The target is the YjbR protein from Actinopolymorpha.

Target sequence: MNSDQVRELAASFPGAEEYDHGGRPSFRVHGRPRFASGLDENGISLMPGEDAIREAVAEWPEICTEDWHGRRLVSVRVAYPRLPDAVVVELVTEAWAHRAPARLVRAYKARPAHEA

Starting nanobody, numbered sequentially along the chain: QVQLQQSGGGLVQAGGSLRLSCAASGRPLSLRTLGWFRQAPGKEREFVGGIRLALGRTTYADSVRGRFTISRDDAKATVYLQMNSLKPEDTAVYYCATSFRFFISRDEDDYDIWGQGTQVTVSS

Here is the predicted structure of the unmutated complex.
């Protein structure tokens, strides 16, 4: 995927909104803490939760980089041009689901399964 | 609606082996991951291990790594937990659960549909 496609994907989720953070596109749901930040042509930082971060880094150690705030594992920096498109979609979806209100996540789960 | 039916529990001596089954039925709605949890008497429910159903990748709690193996049979819509080198500390009710999440979560609150539970008892 290119940066325009990733930007469109991140904005496509229920309640998602883009805002400027440090001169780069970032994404949040209804003013809650961001689920994605620092989008540029080379990467994006995602907040999919500690379990997903550890799994992504273990599977793609040269493409995904952990980011720590003190002792908290907060985000993963993802070089999305080097990942399969399906994996990028999975990581951004997981990040949104981690930070979105429970009611939006439940409504999203109720959508027809297009990949089943 | 997806339903999970568990089987395979029981009593086994320390050092023994047991295989648990978790069979899915009904119309799947975005089933992406399956997790195994256990609850010993007087303790909180804890994560045991999980599987990403599309890719077959697995993750385990440190306490069971190297002894437990998760596998699947897609034709039977069934996930297995093979438990080897069992210890008395493994005695618990074991639960399987599914989530729409793509990545395995250790947080039980991320799971939507739960099996009924299966007792495993490991004697000294």
């Amino acid at each position: 995927m290119n940066s325009d496609q990733v930007r469109e994907l991140a904005a496509s989720f229920p309640g998602a909104e883009e805002y400027d953070h440090g001169g780069r596109p970032s994404f949040r749901v209804h003013g809650r803490p961001r689920f994605a930040s620092g989008l540029d042509e080379n990467g994006i930082s995602l907040m999919p939760g500690e379990d997903a971060i550890r799994e992504a880094v273990a599977e793609w150690p040269e493409i995904c980089t952990e980011d720590w705030h003190g002792r908290r594992l907060v985000s993963v920096r993802v070089a999305y041009p080097r990942l399969p498109d399906a994996v990028v979609v999975e990581l951004v979806t997981e990040a949104w689901a981690h930070r979105a209100p429970a009611r939006l996540v439940r409504a999203y789960k109720a959508r027809p399964a297009h990949e089943a | 609606q997806v339903q999970l039916q568990q089987s395979g529990g029981g009593l086994v001596q320390a050092g023994g082996s047991l295989r648990l089954s978790c069979a899915a039925s009904g119309r799947p709605l975005s089933l992406r991951t399956l997790g195994w949890f256990r609850q010993a008497p007087g303790k909180e429910r804890e994560f045991v291990g999980g599987i990403r159903l599309a890719l077959g990748r697995t993750t385990y709690a440190d306490s069971v790594r190297g002894r437990f193996t998760i596998s699947r049979d897609d034709a039977k819509a069934t996930v297995y937990l093979q438990m080897n080198s069992l210890k008395p500390e493994d005695t618990a009710v074991y639960y399987c659960a599914t989530s729409f999440r793509f990545f395995i979560s250790r947080d039980e609150d991320d799971y939507d549909i739960w099996g009924q539970g299966t007792q495993v008892t490991v004697s000294s």

All structures and binding effects described here come from computation, and none has been measured.

## Step 1: Phe100Trp + Arg101Tyr

These CDR3 replacements improve the modelled interface greatly, and the variant becomes the incumbent. The starting nanobody has no reliable placement on the target. Now Trp100 rests against the target's Thr93, Tyr108 and Lys109, and Tyr101 against its Glu94 and Lys109. Broad rings plausibly suit these helical surfaces, though the two replacements' contributions cannot be separated.

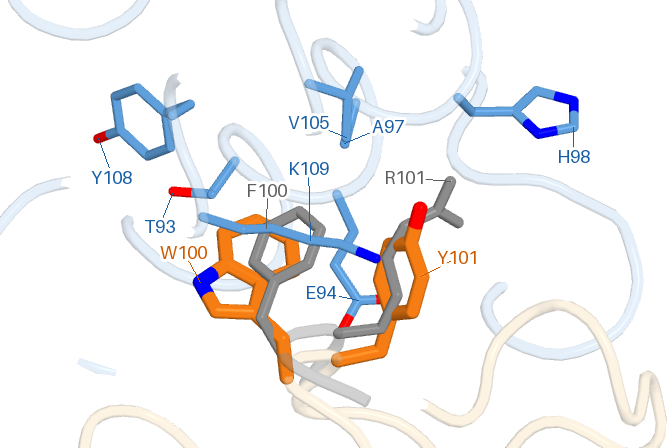
Phe100Trp + Arg101Tyr near the target's Thr93, Glu94, Tyr108 and Lys109, with old side chains gray, new ones orange and target residues blue. These views use one predicted model apiece and draw its polar contacts as dashes; the text follows the consensus of the predictions, so the two can differ.

## Step 2: Arg32Lys + Asp109Ser

The modelled interface improves, and both replacements are kept. In CDR1, Arg32 forms a salt bridge with the target's Glu90, whereas Lys32 lies against it. Binder position 109 has no lasting contact either way. Shedding a negative charge may help near an acidic surface, but the contacts do not explain the gain.

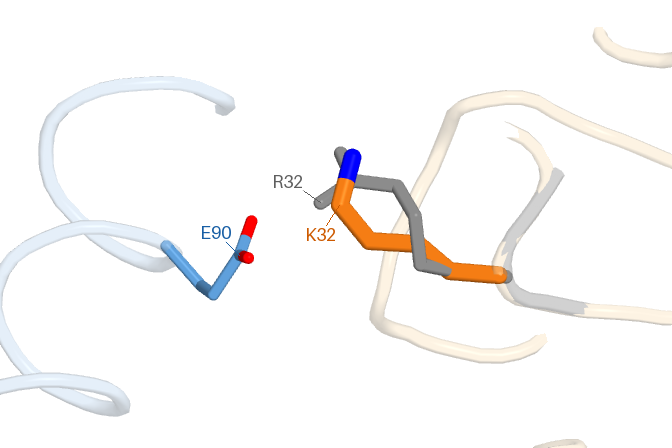
Arg32Lys beside the target's Glu90.

## Step 3: Arg52His + Thr59Phe

With this CDR2 pair, the modelled interface deteriorates sharply, so the incumbent stays. Arg52 loses its salt bridge to the target's Glu59, and Thr59 its hydrogen bond to the target's Glu55. Neither new ring finds a steady partner, suggesting that these glutamates prefer positive charge and hydrogen-bond donors.

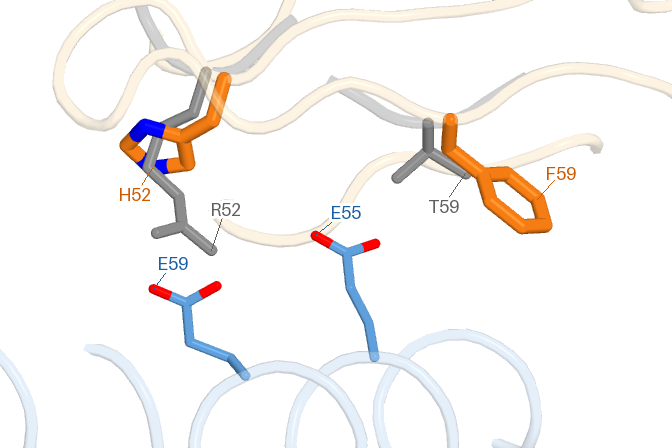
Arg52His + Thr59Phe with the target's Glu55 and Glu59.

## Step 4: Phe102His + Ile104Arg

A large deterioration of the modelled interface rules this pair out. In the incumbent, Phe102 leans on the target's Glu90 and makes a backbone hydrogen bond to Glu94, while Ile104 only grazes the target's Asp51 and Glu55. The variant has no dependable pose, so adding arginine near acids is no guarantee of a gain.

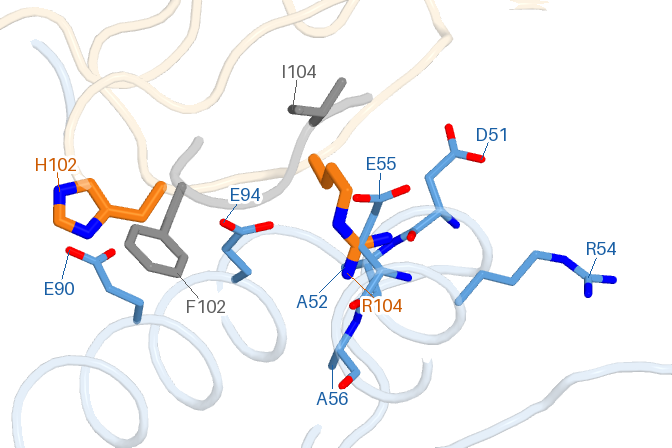
Phe102His + Ile104Arg overlaid on the incumbent's pose, near the target's Asp51, Glu55, Glu90 and Glu94.

## Step 5: Tyr101Glu + Ser105Glu

The modelled interface deteriorates severely, and neither glutamate is kept. The incumbent's Tyr101 covers the target's Glu94, Ala97 and Lys109, and its Ser105 hydrogen-bonds to the target's Asp51. The variant cannot be placed reliably, possibly because each new carboxylate would face another.

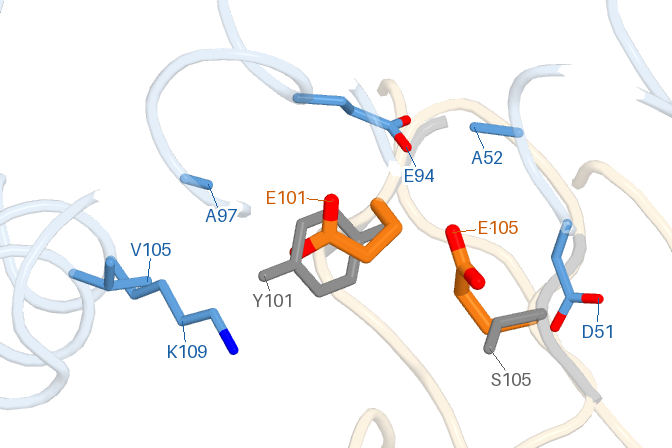
Tyr101Glu + Ser105Glu overlaid on the incumbent's pose, near the target's Asp51, Glu94 and Lys109.

## Step 6: Trp100Tyr

This lone replacement causes a steep deterioration of the modelled interface and is dropped. Trp100 spans the target's Thr93, Ala97, Tyr108 and Lys109, but with tyrosine no convincing pose remains. Aromatic character alone seems insufficient, and the patch probably needs tryptophan's larger double ring.

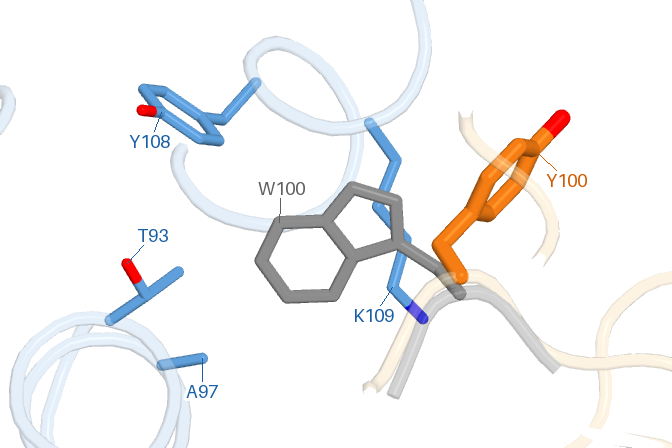
Trp100Tyr overlaid on the incumbent's pose, among the target's Thr93, Ala97, Tyr108 and Lys109.

## Step 7: Arg57Tyr + Ile104Leu

The incumbent holds, as the modelled interface deteriorates heavily. Arg57, in CDR2, forms salt bridges with the target's Glu55 and Glu59, which neutral tyrosine cannot do. That may be why the variant lacks a reliable pose, although leucine could also alter the CDR3 loop.

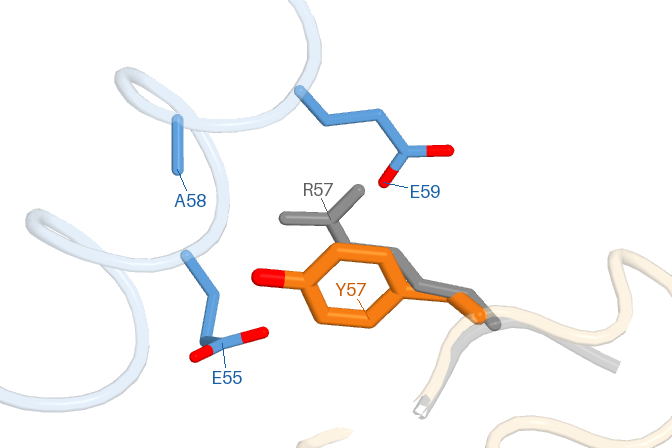
Arg57Tyr overlaid on the incumbent's pose, beside the target's Glu55, Ala58 and Glu59.

## Step 8: Ser105Arg

Here the modelled interface improves, giving a new incumbent. Serine offers a hydrogen bond to the target's Asp51. Arginine lies along Asp51, hydrogen-bonds to the backbone of the target's Pro48 and forms a salt bridge with its Glu94. That reach and charge apparently outweigh the binder's Asp110 moving close to the like-charged Asp51.

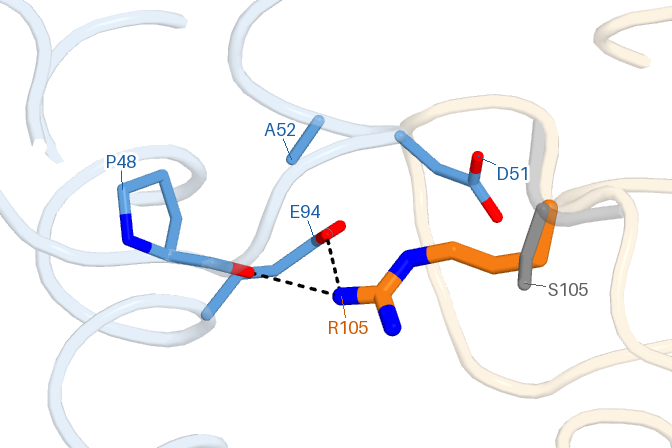
Ser105Arg among the target's Pro48, Asp51, Ala52 and Glu94.

## Step 9: Phe103His + Arg105His

The modelled interface deteriorates, and both histidines are set aside. Phe103 nestles among the target's Ala52, Glu55, Ala56, Trp60, Leu91 and Glu94. His103 adds a hydrogen bond to Glu94 but no longer reaches Ala56 or Trp60. His105 retains only a hydrogen bond to Glu94 in place of arginine's wider network.

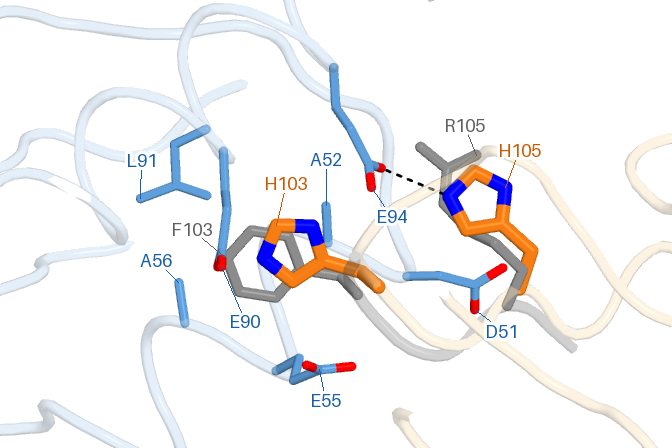
Phe103His + Arg105His near the target's Asp51, Ala52, Glu55, Leu91 and Glu94.

## Step 10: Tyr101Asp + Phe103Tyr

This pair is discarded after a major deterioration of the modelled interface. No trustworthy pose survives. Asp101 would swap a ring resting on the target's Glu94 for a repelling charge, while Tyr103 would push a hydroxyl into phenylalanine's largely nonpolar pocket. Either could be responsible.

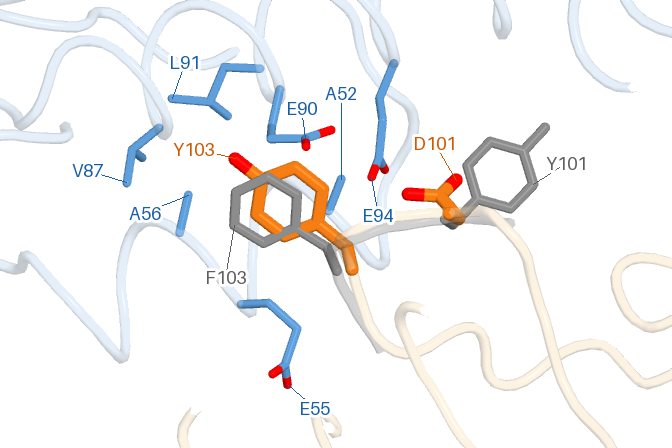
Tyr101Asp + Phe103Tyr overlaid on the incumbent's pose, near the target's Ala56, Leu91 and Glu94.

## Step 11: Phe103Ala + Arg105Lys

The modelled interface deteriorates markedly, leaving the incumbent in place. Ala103 keeps the backbone hydrogen bond to the target's Glu94, but of the pocket it touches only Ala52. Lys105 preserves the Glu94 salt bridge while losing the target's Pro48 and Asp51. Those surviving polar links appear unable to make up for the rest.

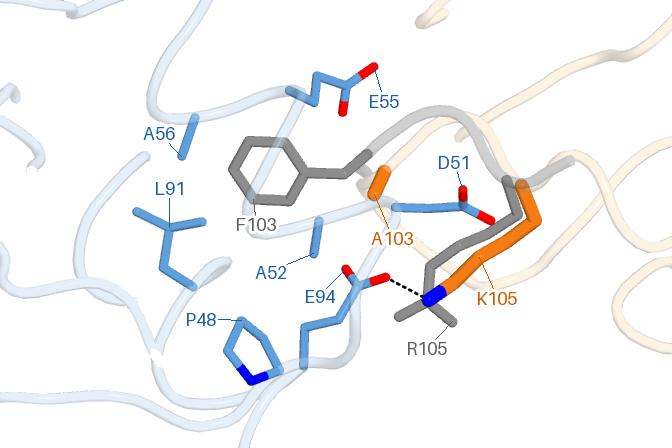
Phe103Ala + Arg105Lys near the target's Pro48, Asp51, Ala52, Leu91 and Glu94.

## Step 12: Arg52Pro + Arg105Ile

Replacing both arginines brings a large deterioration of the modelled interface, and the variant is dropped. Pro52 gives up the salt bridge to the target's Glu59, and Ile105 merely brushes the target's Asp51, Ala52 and Glu94. Short nonpolar side chains seem poorly matched to these acidic sites.

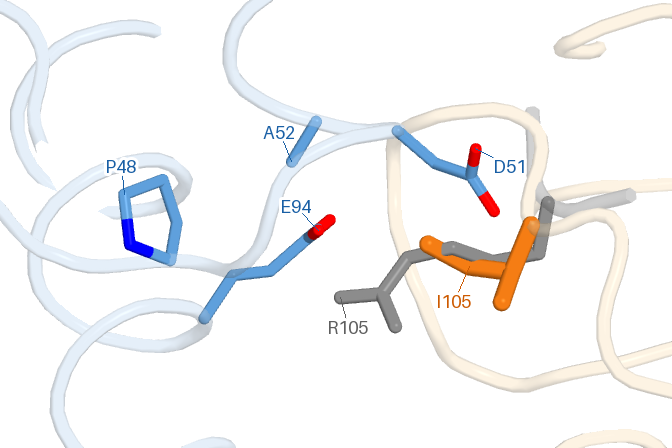
Arg105Ile beside the target's Pro48, Asp51, Ala52 and Glu94.

## Step 13: Phe102Trp

The modelled interface deteriorates, so phenylalanine stays. Tryptophan extends the packing from the target's Glu90 to Thr93 and Glu94. However, the binder's Lys32 loses the salt bridge it makes with Glu90 in the incumbent, and the binder's Arg52 pairs with that glutamate instead. The extra bulk may disturb its neighbours more than it helps.

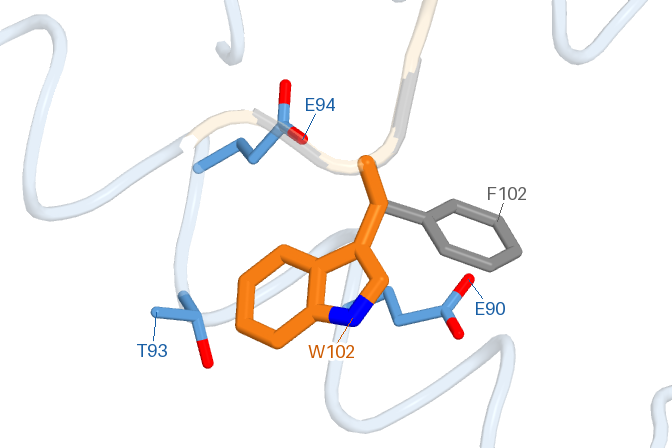
Phe102Trp against the target's Glu90, Thr93 and Glu94.

## Step 14: Tyr101His + Phe102Asn

These replacements make the modelled interface deteriorate substantially and are not kept. His101 hydrogen-bonds to the target's Glu94 but lets go of its Lys109, while Asn102 still touches Glu90. The binder's Lys32 and Arg57 also lose salt bridges to Glu90 and Glu55, respectively. Smaller polar side chains may support the loop less well.

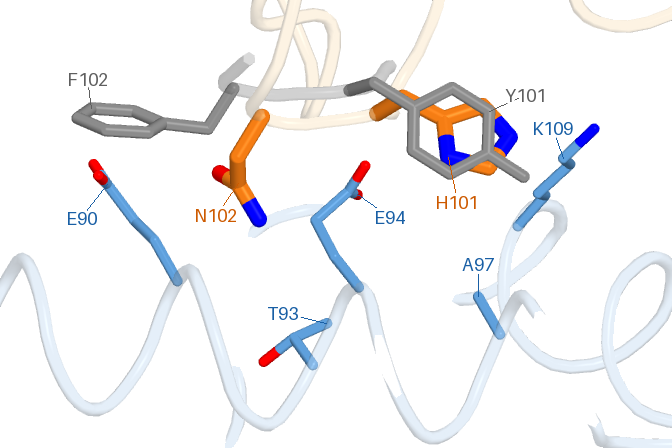
Tyr101His + Phe102Asn near the target's Glu90, Glu94 and Lys109.

## Step 15: Phe103His

On its own, this replacement makes the modelled interface deteriorate sharply, and the incumbent stands. Histidine again gains a hydrogen bond to the target's Glu94 and loses Ala56 and Trp60, suggesting that nonpolar filling matters more here. The contacts do not explain why the decline is larger than in step 9.

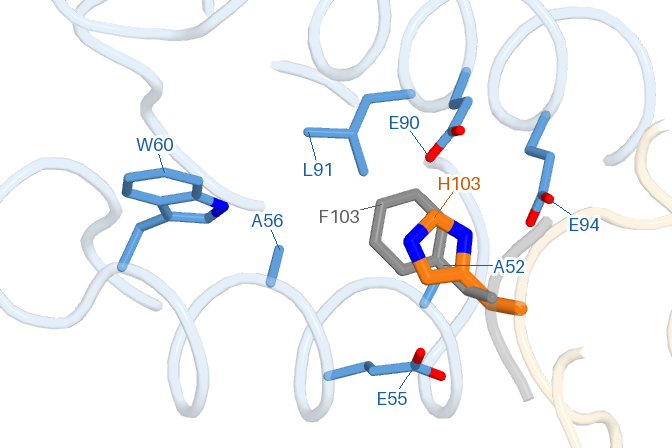
Phe103His among the target's Ala52, Ala56, Trp60, Leu91 and Glu94.

## Step 16: Arg52Asn + Tyr101Arg

The modelled interface deteriorates greatly, and the pair is rejected. The binder shifts: Arg101 leaves tyrosine's site on the target's Glu94 and Lys109 to pair with Glu59, while Asn52 trades the Glu59 salt bridge for a hydrogen bond to the target's Glu90. The binder's Arg57 also loses Glu59, so the new salt bridge appears to come at the expense of established ones.

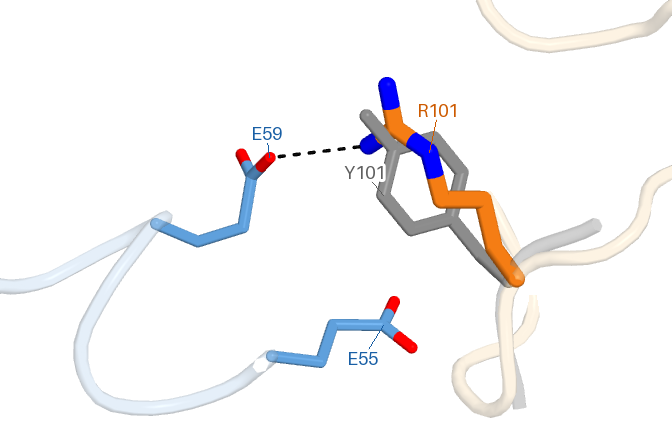
Tyr101Arg near the target's Glu55 and Glu59, with the old binder overlaid on the new pose.

## What the predictions favor

The best design is the incumbent from step 8, carrying Arg32Lys + Phe100Trp + Arg101Tyr + Ser105Arg + Asp109Ser. Its modelled interface is greatly improved over the start and is predicted with confidence.

Final sequence: QVQLQQSGGGLVQAGGSLRLSCAASGRPLSLKTLGWFRQAPGKEREFVGGIRLALGRTTYADSVRGRFTISRDDAKATVYLQMNSLKPEDTAVYYCATSWYFFIRRDESDYDIWGQGTQVTVSS

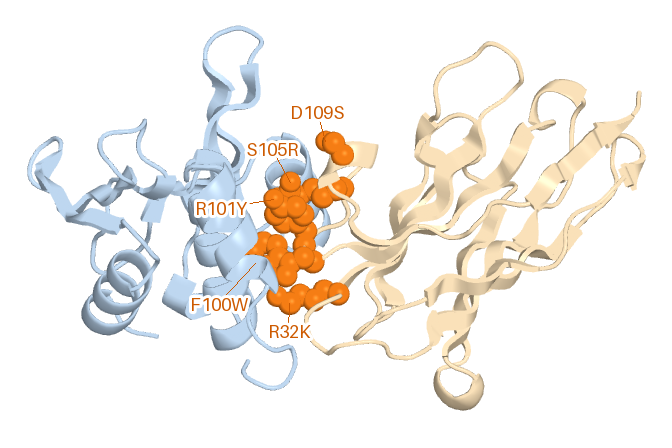
The final complex, with the target pale blue, the binder pale orange and side chains that differ from the start as orange spheres.

The predictions favor an aromatic CDR3 core on the target's helices. Binder position 100 wants tryptophan's broad ring, and 103 wants phenylalanine in the pocket lined by the target's Ala56, Trp60 and Leu91; both preferences are supported by single replacements. Tyr101 and Phe102 complete the core, with the backbone at 102 and 103 hydrogen-bonding to the target's Glu94.

Around that core, the models favor long, positive side chains facing the target's acids: Arg105 at Asp51 and Glu94, Arg52 and Arg57 at Glu59, and Lys32 at Glu90. The binder's Arg57 and Thr59 also hold Glu55. Evidence for positions 32, 52, 57, 59 and 101 comes only from paired replacements.

The predictions argue against shrinking the aromatic anchors, enlarging Phe102, making position 103 polar, stripping the CDR2 arginines or placing acids at 101 and 105.